Biochemist: The target is a bacterial DUF4440 domain-containing protein: MTDTDAIRQTIANAEKHQNDTDEFIALHTADALIVNIAGRRVLGRGAIREAMERALATPLAKVLTRTEIVDIRFTTPDVALVSCMKHVSDEREDGGELPAKGSLTYVVAREGDDWKIALAQTTPIVS

The starting design is a 69-residue minibinder: SDDESDEETERRARRLFRLFLSDAVGPPSDEEADEDFEAFARMMGRAYGNEKLAEALRRLYREFKEANQ

A model of the two together, with the target as the first chain:
């Protein structure tokens, strides 16, 4: 498996497991940073786990999310920037609206044979 | 920039609300969640030059919280 393939698999797994706390956390480095859409920083696996467990205790994440990788750029052999478009839609019958879009940026870092998320941040796209 | 109709504002608010909800790794407390949503609503109202958008987002958030109590 190439590094690019491994990175793509990590990103795909993050979307697949966004409601599965243990699997989601395992995709991140120990001190990973998630910056939420309002700009709040959630630092480290512990804080990320707490935030996820609270979110999953309420039905806050009931939307359909698709992540489109736009670019993967290696800054070093062990660190890559992954530029994504996040597409968010609603399951409701009257969902004829265009999907909501966000610019989702990842920094991923190699840990052995794996690539782990070191940073994730979604920025709203204003058009 | 052109002002949006009320119908266009409502559609945009619903889109942006879904974007906010998709950020599943959110704040660690209910209090921080309220703060983050208010910041988001304010940001979007300012970015689009549309105070009605911010108010629509606040209404959607209140309705969502009430439906999930």
């Amino acid at each position: 498996m190439t590094d690019t393939d491994a990175i793509r698999q990590t990103i795909a797994n993050a979307e697949k497991h966004q409601n599965d706390t243990d699997e989601f956390i395992a995709l991140h480095t120990a001190d990973a940073l998630i910056v939420n859409i309002a700009g709040r920083r959630v630092l480290g696996r512990g804080a990320i786990r707490e935030a996820m467990e609270r979110a999953l205790a309420t039905p806050l994440a009931k939307v359909l999310t698709r992540t489109e990788i736009v670019d993967i750029r290696f800054t070093t052999p062990d660190v890559a920037l992954v530029s994504c478009m996040k597409h968010v839609s609603d399951e409701r019958e009257d969902g004829g609206e265009l999907p909501a879009k966000g610019s989702l940026t990842y920094v991923v870092a190699r840990e052995g044979d794996d690539w782990k998320i070191a940073l994730a941040q979604t920025t709203p796209i204003v058009s | 920039s052109d002002d949006e109709s009320d119908e266009e504002t409502e559609r945009r608010a619903r889109r942006l609300f879904r974007l906010f909800l998709s950020d599943a790794v959110g704040p660690p407390s209910d209090e921080e969640a309220d703060e983050d949503f208010e910041a988001f609503a304010r940001m979007m109202g300012r970015a689009y030059g549309n105070e009605k958008l911010a108010e629509a987002l606040r209404r959607l958030y209140r309705e969502f919280k009430e439906a999930n109590q």

How does it sit?

Structural biologist: Its first helix lays Leu19 and Phe20 against target Ile37, and a loop carrying Asp23 leads into the second helix. There, binder Asp30 pairs with target Arg54, while binder Glu32, Glu35 and Asp36 gather around target Arg40. The third helix reaches target Pro59 and Leu60. All structures and outcomes here are computed, with no experimental confirmation.

Biochemist: Is the binder worse after Arg14→Tyr and Asp36→Tyr?

Structural biologist: Yes, it is predicted to bind worse, so the starting design remains the parent, the base for further edits. Binder Asp36 hydrogen-bonds to target Asn36 and forms a salt bridge with target Arg40. Tyrosine stays near that arginine but makes neither bond, a plausible cost. Binder Tyr14, in the first helix, only grazes the target.

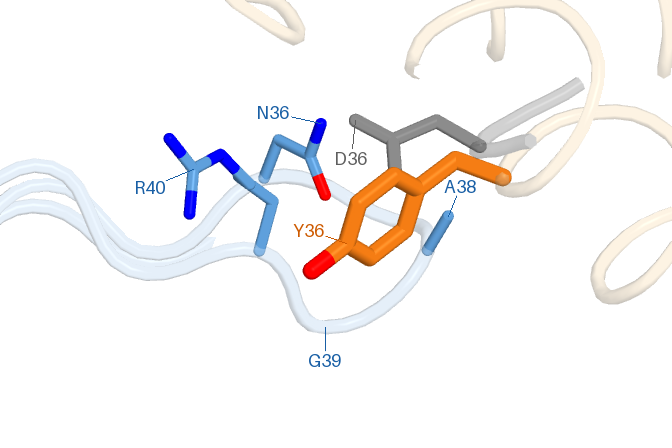
Asp36→Tyr beside target Asn36, Ala38 and Arg40, with the old side chain gray, the new one orange and target residues blue. Throughout, dashed lines are the polar contacts of just the one model drawn; the text counts only contacts that most of the models share.

Biochemist: Quick check on Arg14→Met with Leu19→Lys: gain, loss or wash?

Structural biologist: A predicted loss, so the parent stays. Binder Leu19 nestles against target Ile37, Lys101 and Pro124. Lysine gains a hydrogen bond to the Lys101 backbone but leaves Pro124, and its charge may suit this greasy patch poorly. Binder position 14 has no steady contact either way.

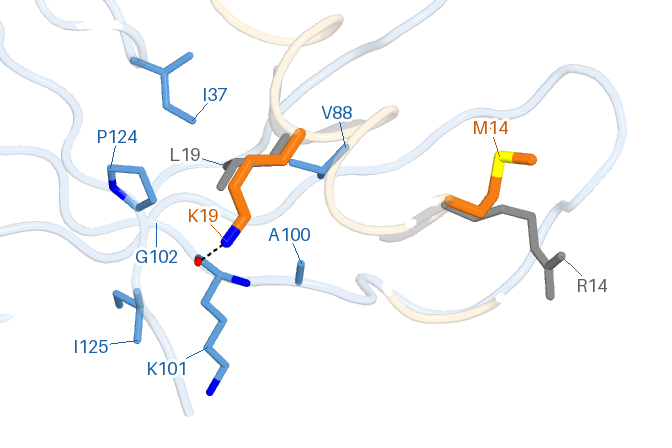
Leu19→Lys and Arg14→Met, with target Ile37, Val88, Lys101 and Pro124.

Biochemist: What would you expect from Asp23→Asn with Pro27→Ala, both in the loop?

Structural biologist: Expect roughly unchanged binding, and the same parent. Binder Asn23 keeps aspartate's hydrogen bond to the target Ile37 backbone. Binder Ala27 settles against target Arg40 and bonds through its backbone to Arg54, both of which proline only brushes, while binder Glu35 loses its salt bridge to Arg40.

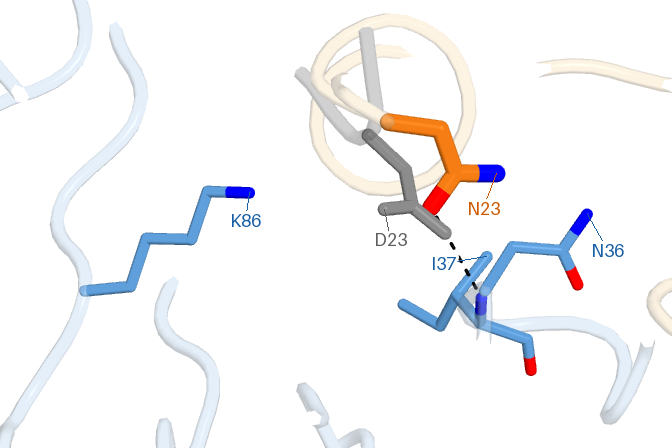
Asp23→Asn near target Asn36, Ile37 and Lys86.

Biochemist: Are Phe40→Arg and Met43→Arg in the second helix worth it?

Structural biologist: Probably not; binding is predicted to fall sharply, and both are dropped. In the parent, binder Phe40 rests on target Ile37 and binder Met43 skims Ile37 and Ala38. The variant cannot be placed reliably, so its contacts are unknown. Positive charges may be unwelcome against this nonpolar patch.

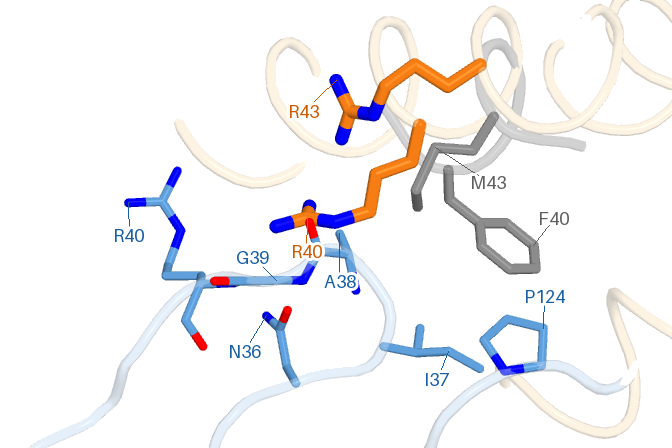
Phe40→Arg and Met43→Arg laid onto the parent's pose, near target Ile37, Ala38 and Arg40.

Biochemist: Does it bind worse with Val25→Glu and Ala39→Thr?

Structural biologist: No, it is predicted to bind better, and this becomes the parent. In the second helix, binder Thr39 reaches target Ala38, where alanine has no steady contact. In the loop, binder Glu25 keeps valine's contact with target Ile34 but loses Met52. Binder Arg18 also gains a hydrogen bond to the target Leu98 backbone. Threonine may fill a small gap, but neither edit can be credited alone.

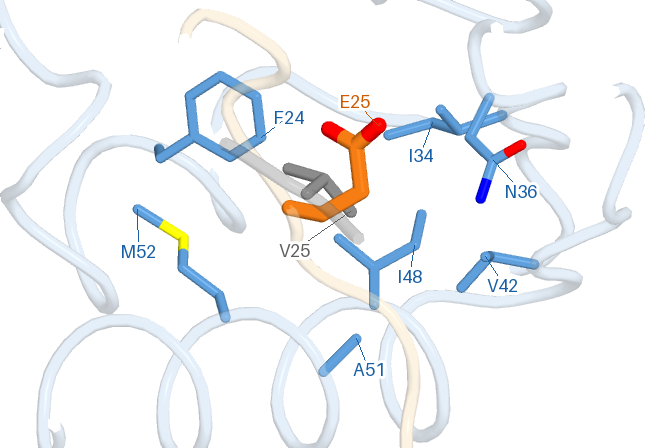
Val25→Glu among target Ile34, Asn36, Val42 and Met52.

Biochemist: Ser22→Thr with Asp23→Tyr: gain, loss or wash?

Structural biologist: A large predicted loss, so neither is kept. In this parent, binder Ser22 hydrogen-bonds to target Lys86, and binder Asp23 both pairs with that lysine and bonds to the target Ile37 backbone. Threonine and tyrosine touch nearby residues but make none of those bonds. Extra bulk probably fits poorly where the first helix ends.

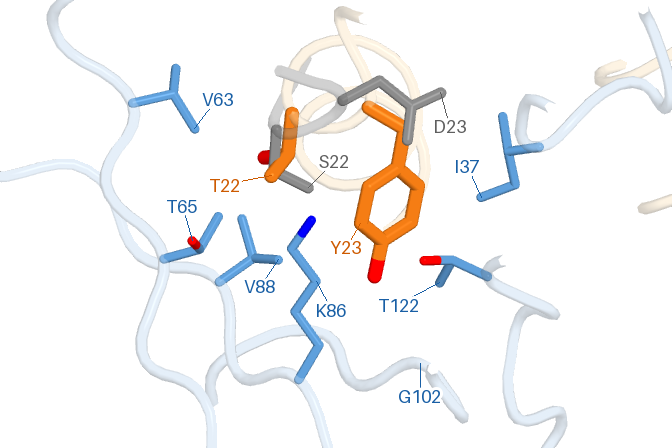
Ser22→Thr and Asp23→Tyr near target Ile37, Thr65, Lys86, Val88 and Thr122.

Biochemist: What would you expect from Ser22→Ala with Pro28→Leu?

Structural biologist: Expect stronger binding, probably, and this is the new parent. Binder Ala22 gives up serine's bonds to target Lys86 but stays against Val88. Next door, binder Asp23 now lies against Lys86, hydrogen-bonds to target Thr122 and meets Ile37 backbone to backbone. Binder Leu28 trades proline's backbone bond to target Arg54 for contact with Glu50. A smaller residue 22 may let the loop seat better, though the edits' shares are unresolved.

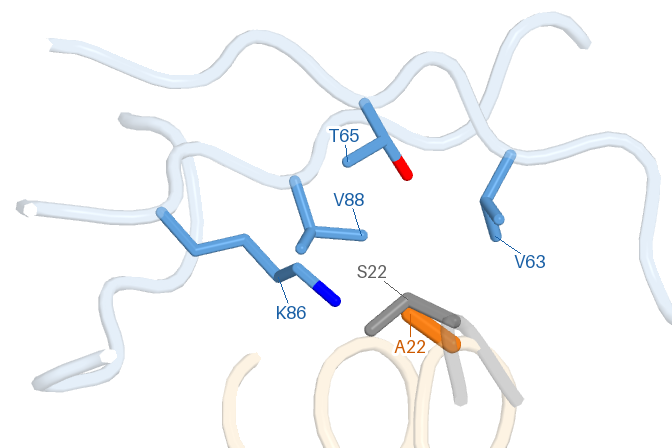
Ser22→Ala near target Val63, Thr65, Lys86 and Val88.

Biochemist: Is Asp23→Asn with Phe64→Trp worth it?

Structural biologist: Not for binding; no change is expected, and the parent stays. Binder Asn23 replaces the salt bridge to target Lys86 with a hydrogen bond and keeps its other contacts. In the third helix, binder Trp64 touches target Thr58 and Pro59 instead of phenylalanine's Leu60 and Ala61, apparently an even trade.

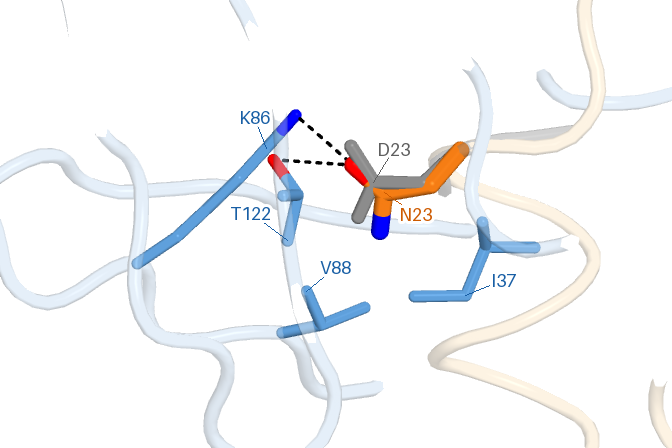
Asp23→Asn among target Ile37, Lys86, Val88 and Thr122.

Biochemist: Is it worse than the parent after Asp23→Asn and Glu32→Gln?

Structural biologist: No, predicted binding is about the same, and the parent holds. Binder Asn23 again hydrogen-bonds to target Lys86 and Thr122. Binder Gln32 loses the salt bridge to target Arg40 but stays against it and gains a backbone hydrogen bond. Neutral amides seem able to stand in for these acids.

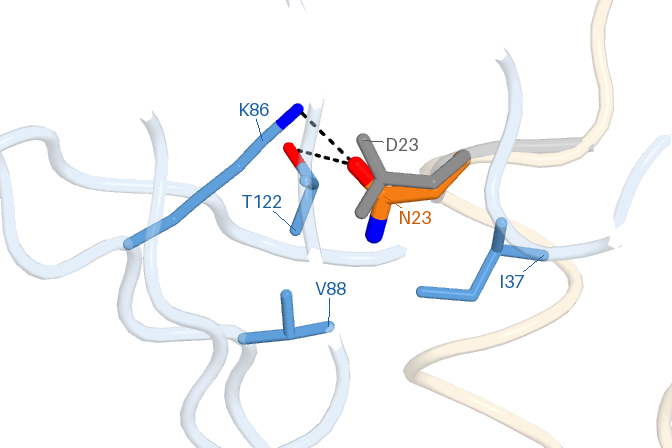
Asp23→Asn beside target Ile37, Lys86 and Thr122.

Biochemist: Gain, loss or wash for Asp23→Asn with Ser29→Thr?

Structural biologist: A predicted wash, leaving the parent in place. Binder Asn23 behaves as before. Binder residue 29, in the loop, bonds to target Arg54 through its backbone, which threonine does here just as serine does.

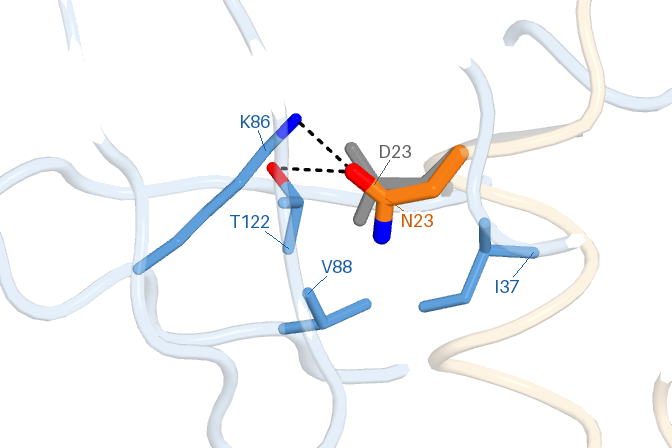
Asp23→Asn with target Ile37, Lys86, Val88 and Thr122.

Biochemist: What would you expect from Asp2→Ala with Ser29→Thr?

Structural biologist: Expect much the same binding, so the parent stays. Binder residue 2, at the chain's start, has no steady contact in either form. This time binder Thr29 loses the backbone bond and merely brushes target Arg54, while binder Glu32 gains a backbone bond to target Arg40. The bond from position 29 looks dispensable.

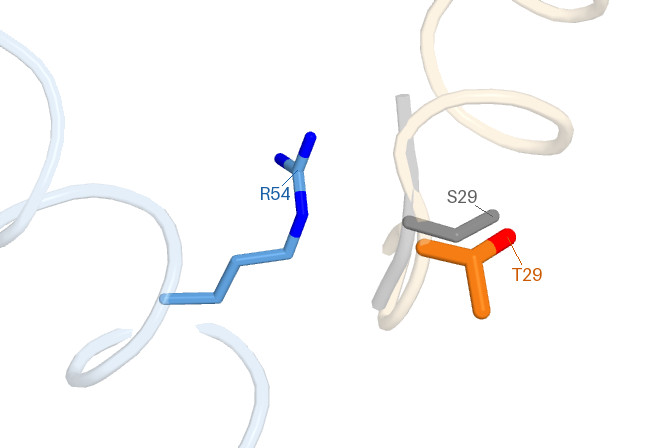
Ser29→Thr beside target Arg54.

Biochemist: Would Pro27→Ala with Glu32→Gln be worth it?

Structural biologist: Probably not; binding is predicted to fall, and both are dropped. Binder Pro27 leans on target Arg40 in this parent, whereas alanine hardly reaches it, and binder Gln32 gives up the salt bridge to the same arginine. Each edit appears earlier in a neutral pair, so loosening both holds together may matter, or proline may count for more in the current loop.

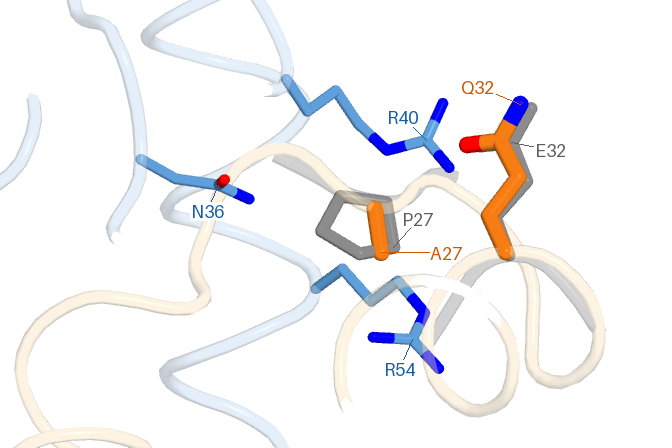
Pro27→Ala and Glu32→Gln near target Asn36, Arg40 and Arg54.

Biochemist: Is the binder worse after Ala24→Asn and Pro27→Ala?

Structural biologist: Yes, it is predicted to bind worse, so the parent stays. Binder Asn24 loses alanine's backbone hydrogen bond to target Asn36, binder Ala27 again slips from target Arg40, and binder Glu25 leaves target Ala55. That suggests a loop sitting less snugly.

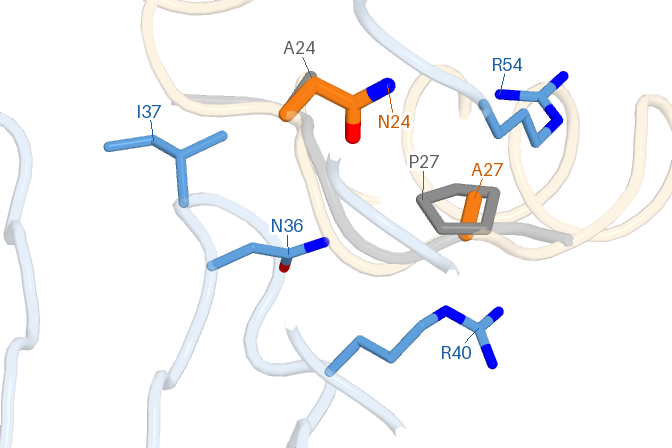
Ala24→Asn and Pro27→Ala near target Asn36, Ile37, Arg40 and Arg54.

Biochemist: Quick check on Arg14→His with Asp30→Tyr: gain, loss or wash?

Structural biologist: A predicted loss, and neither is kept. Binder Asp30, at the start of the second helix, forms a salt bridge with target Arg54; tyrosine finds no steady partner. That is the likelier cause, since binder position 14 stays off the interface, although every design replacing Arg14 fares worse, so an indirect role remains possible.

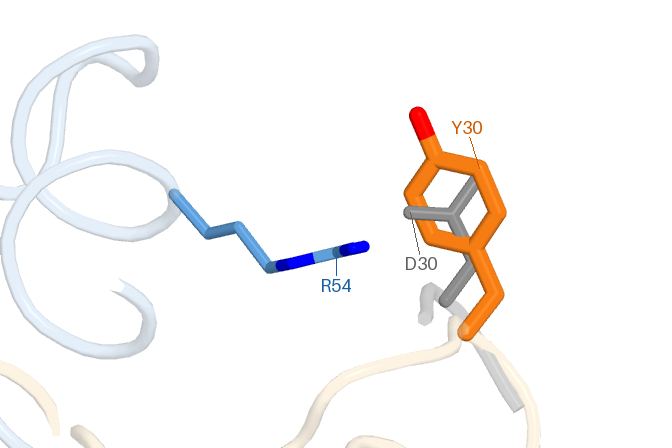
Asp30→Tyr beside target Arg54.

Biochemist: What would you expect from Ala47→Tyr with Phe64→Leu?

Structural biologist: Expect roughly unchanged binding, with no new parent. In the second helix, binder Tyr47 touches target Val126 as alanine does, and binder Leu64 keeps phenylalanine's contacts with target Leu60 and Ala61. Binder Tyr48 loses a hydrogen bond to the target Ile125 backbone, yet these edges seem tolerant of size.

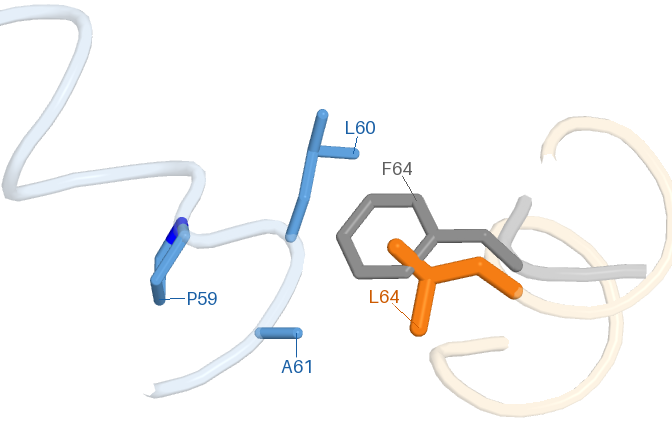
Phe64→Leu near target Pro59, Leu60 and Ala61.

Biochemist: Are Ala24→Phe and Leu28→Asp worth it?

Structural biologist: Probably not; weaker binding is predicted, so the parent stays. Binder Phe24 keeps the backbone bond to target Asn36 and adds contact with Leu60. Binder Asp28 leaves target Glu50 and bonds through its backbone to Arg54, while binder Ser29 and Asp30 lose their bonds to that arginine. An acid near Glu50 may be repelled, shifting the loop.

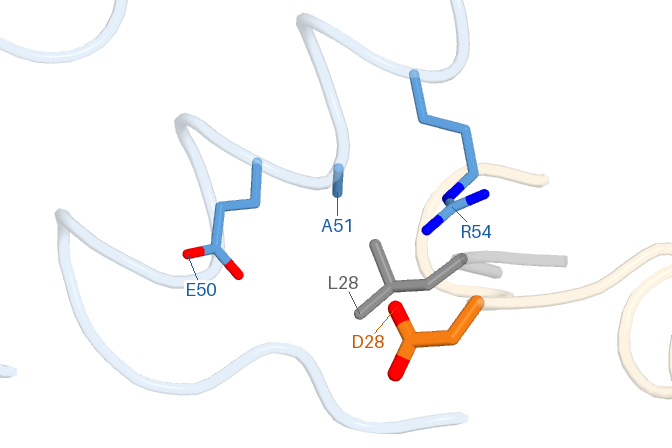
Leu28→Asp near target Glu50, Ala51 and Arg54.

Biochemist: Does it bind worse with Asp30→Leu and Glu32→Ala?

Structural biologist: Yes, far worse by prediction, and both are dropped. Binder Leu30 cannot replace the salt bridge to target Arg54, and binder Ala32 swaps its salt bridge and side-chain contact with target Arg40 for a backbone bond. Loosening the grip on both arginines at once probably explains the size of the fall.

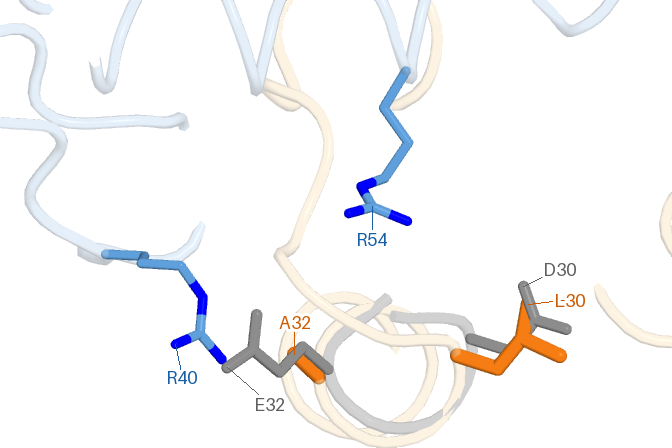
Asp30→Leu and Glu32→Ala with target Arg40 and Arg54.

Biochemist: Glu35→Arg with Phe40→Ile: gain, loss or wash?

Structural biologist: A large predicted loss, so the parent holds. Binder Arg35 loses glutamate's salt bridge and brings a like charge toward target Arg40. Binder Ile40 still touches target Ile37 and adds Ala38, but binder Asp23 loses its bonds to target Ile37 and Thr122. Repulsion, the missing aromatic ring or both could unseat the interface.

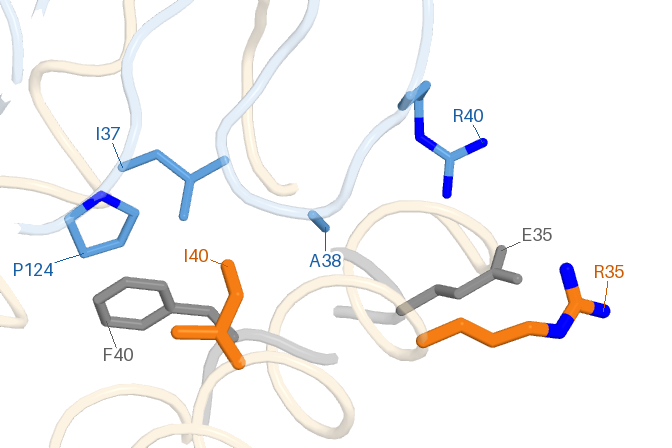
Glu35→Arg and Phe40→Ile near target Ile37, Ala38, Arg40 and Pro124.

Biochemist: What would you expect from Arg18→Lys with Gly26→Glu?

Structural biologist: Expect much weaker binding, so neither is kept. Binder Arg18, in the first helix, lies along target Ser89 and Asp90 and bonds to the Leu98 backbone; lysine only touches Val88. Binder Glu26 presses against target Arg54, Ala55 and Leu60, where glycine makes only light contacts, and the loop's backbone bonds from Asp23 and Glu25 disappear. The loop may need glycine's smallness or flexibility, but either edit could be responsible.

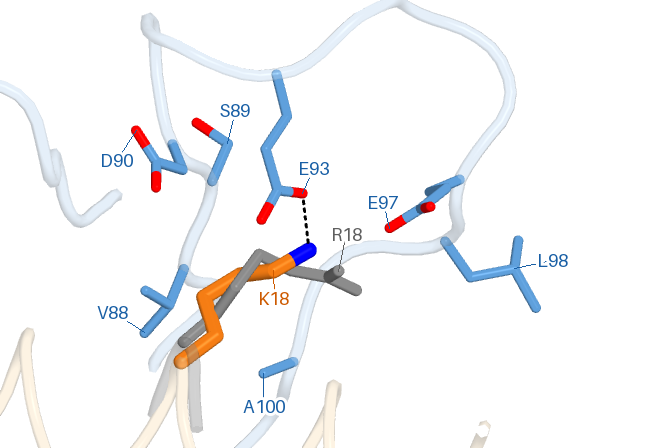
Arg18→Lys near target Val88, Ser89, Asp90 and Leu98.

Biochemist: Which design comes out best overall?

Structural biologist: The one carrying Ser22→Ala, Val25→Glu, Pro28→Leu and Ala39→Thr. It is predicted to bind far better than the start, with a confidently modelled interface.

Its sequence is: SDDESDEETERRARRLFRLFLADAEGPLSDEEADEDFETFARMMGRAYGNEKLAEALRRLYREFKEANQ

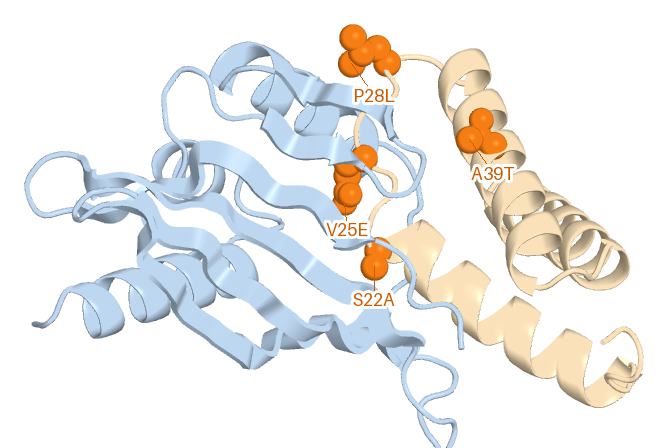
The whole final complex, with the target pale blue, the binder pale orange and side chains that differ from the start as orange spheres.

Biochemist: So what does this target want from a binder?

Structural biologist: With the caveat that edits come in pairs, the predictions favor nonpolar cover for target Ile37 from binder Leu19, Phe20 and Phe40, with Thr39 against target Ala38. They favor acids at binder 30, facing target Arg54, and at 35 and 36, facing target Arg40; position 32 can take glutamine when Pro27 is present. Binder Arg18 is best left reaching the target Leu98 backbone.

Around the loop, they favor a small residue at binder 22, aspartate or asparagine at 23 for target Lys86 and Thr122, and Ala24, Glu25, Gly26, Pro27 and Leu28 to follow. Binder positions 2, 29, 47 and 64 look tolerant. The predictions weigh against positive charge near target Ile37 or Arg40, bulk at binder 22, 23 or 26, and stripping away the acids that hold the target's arginines.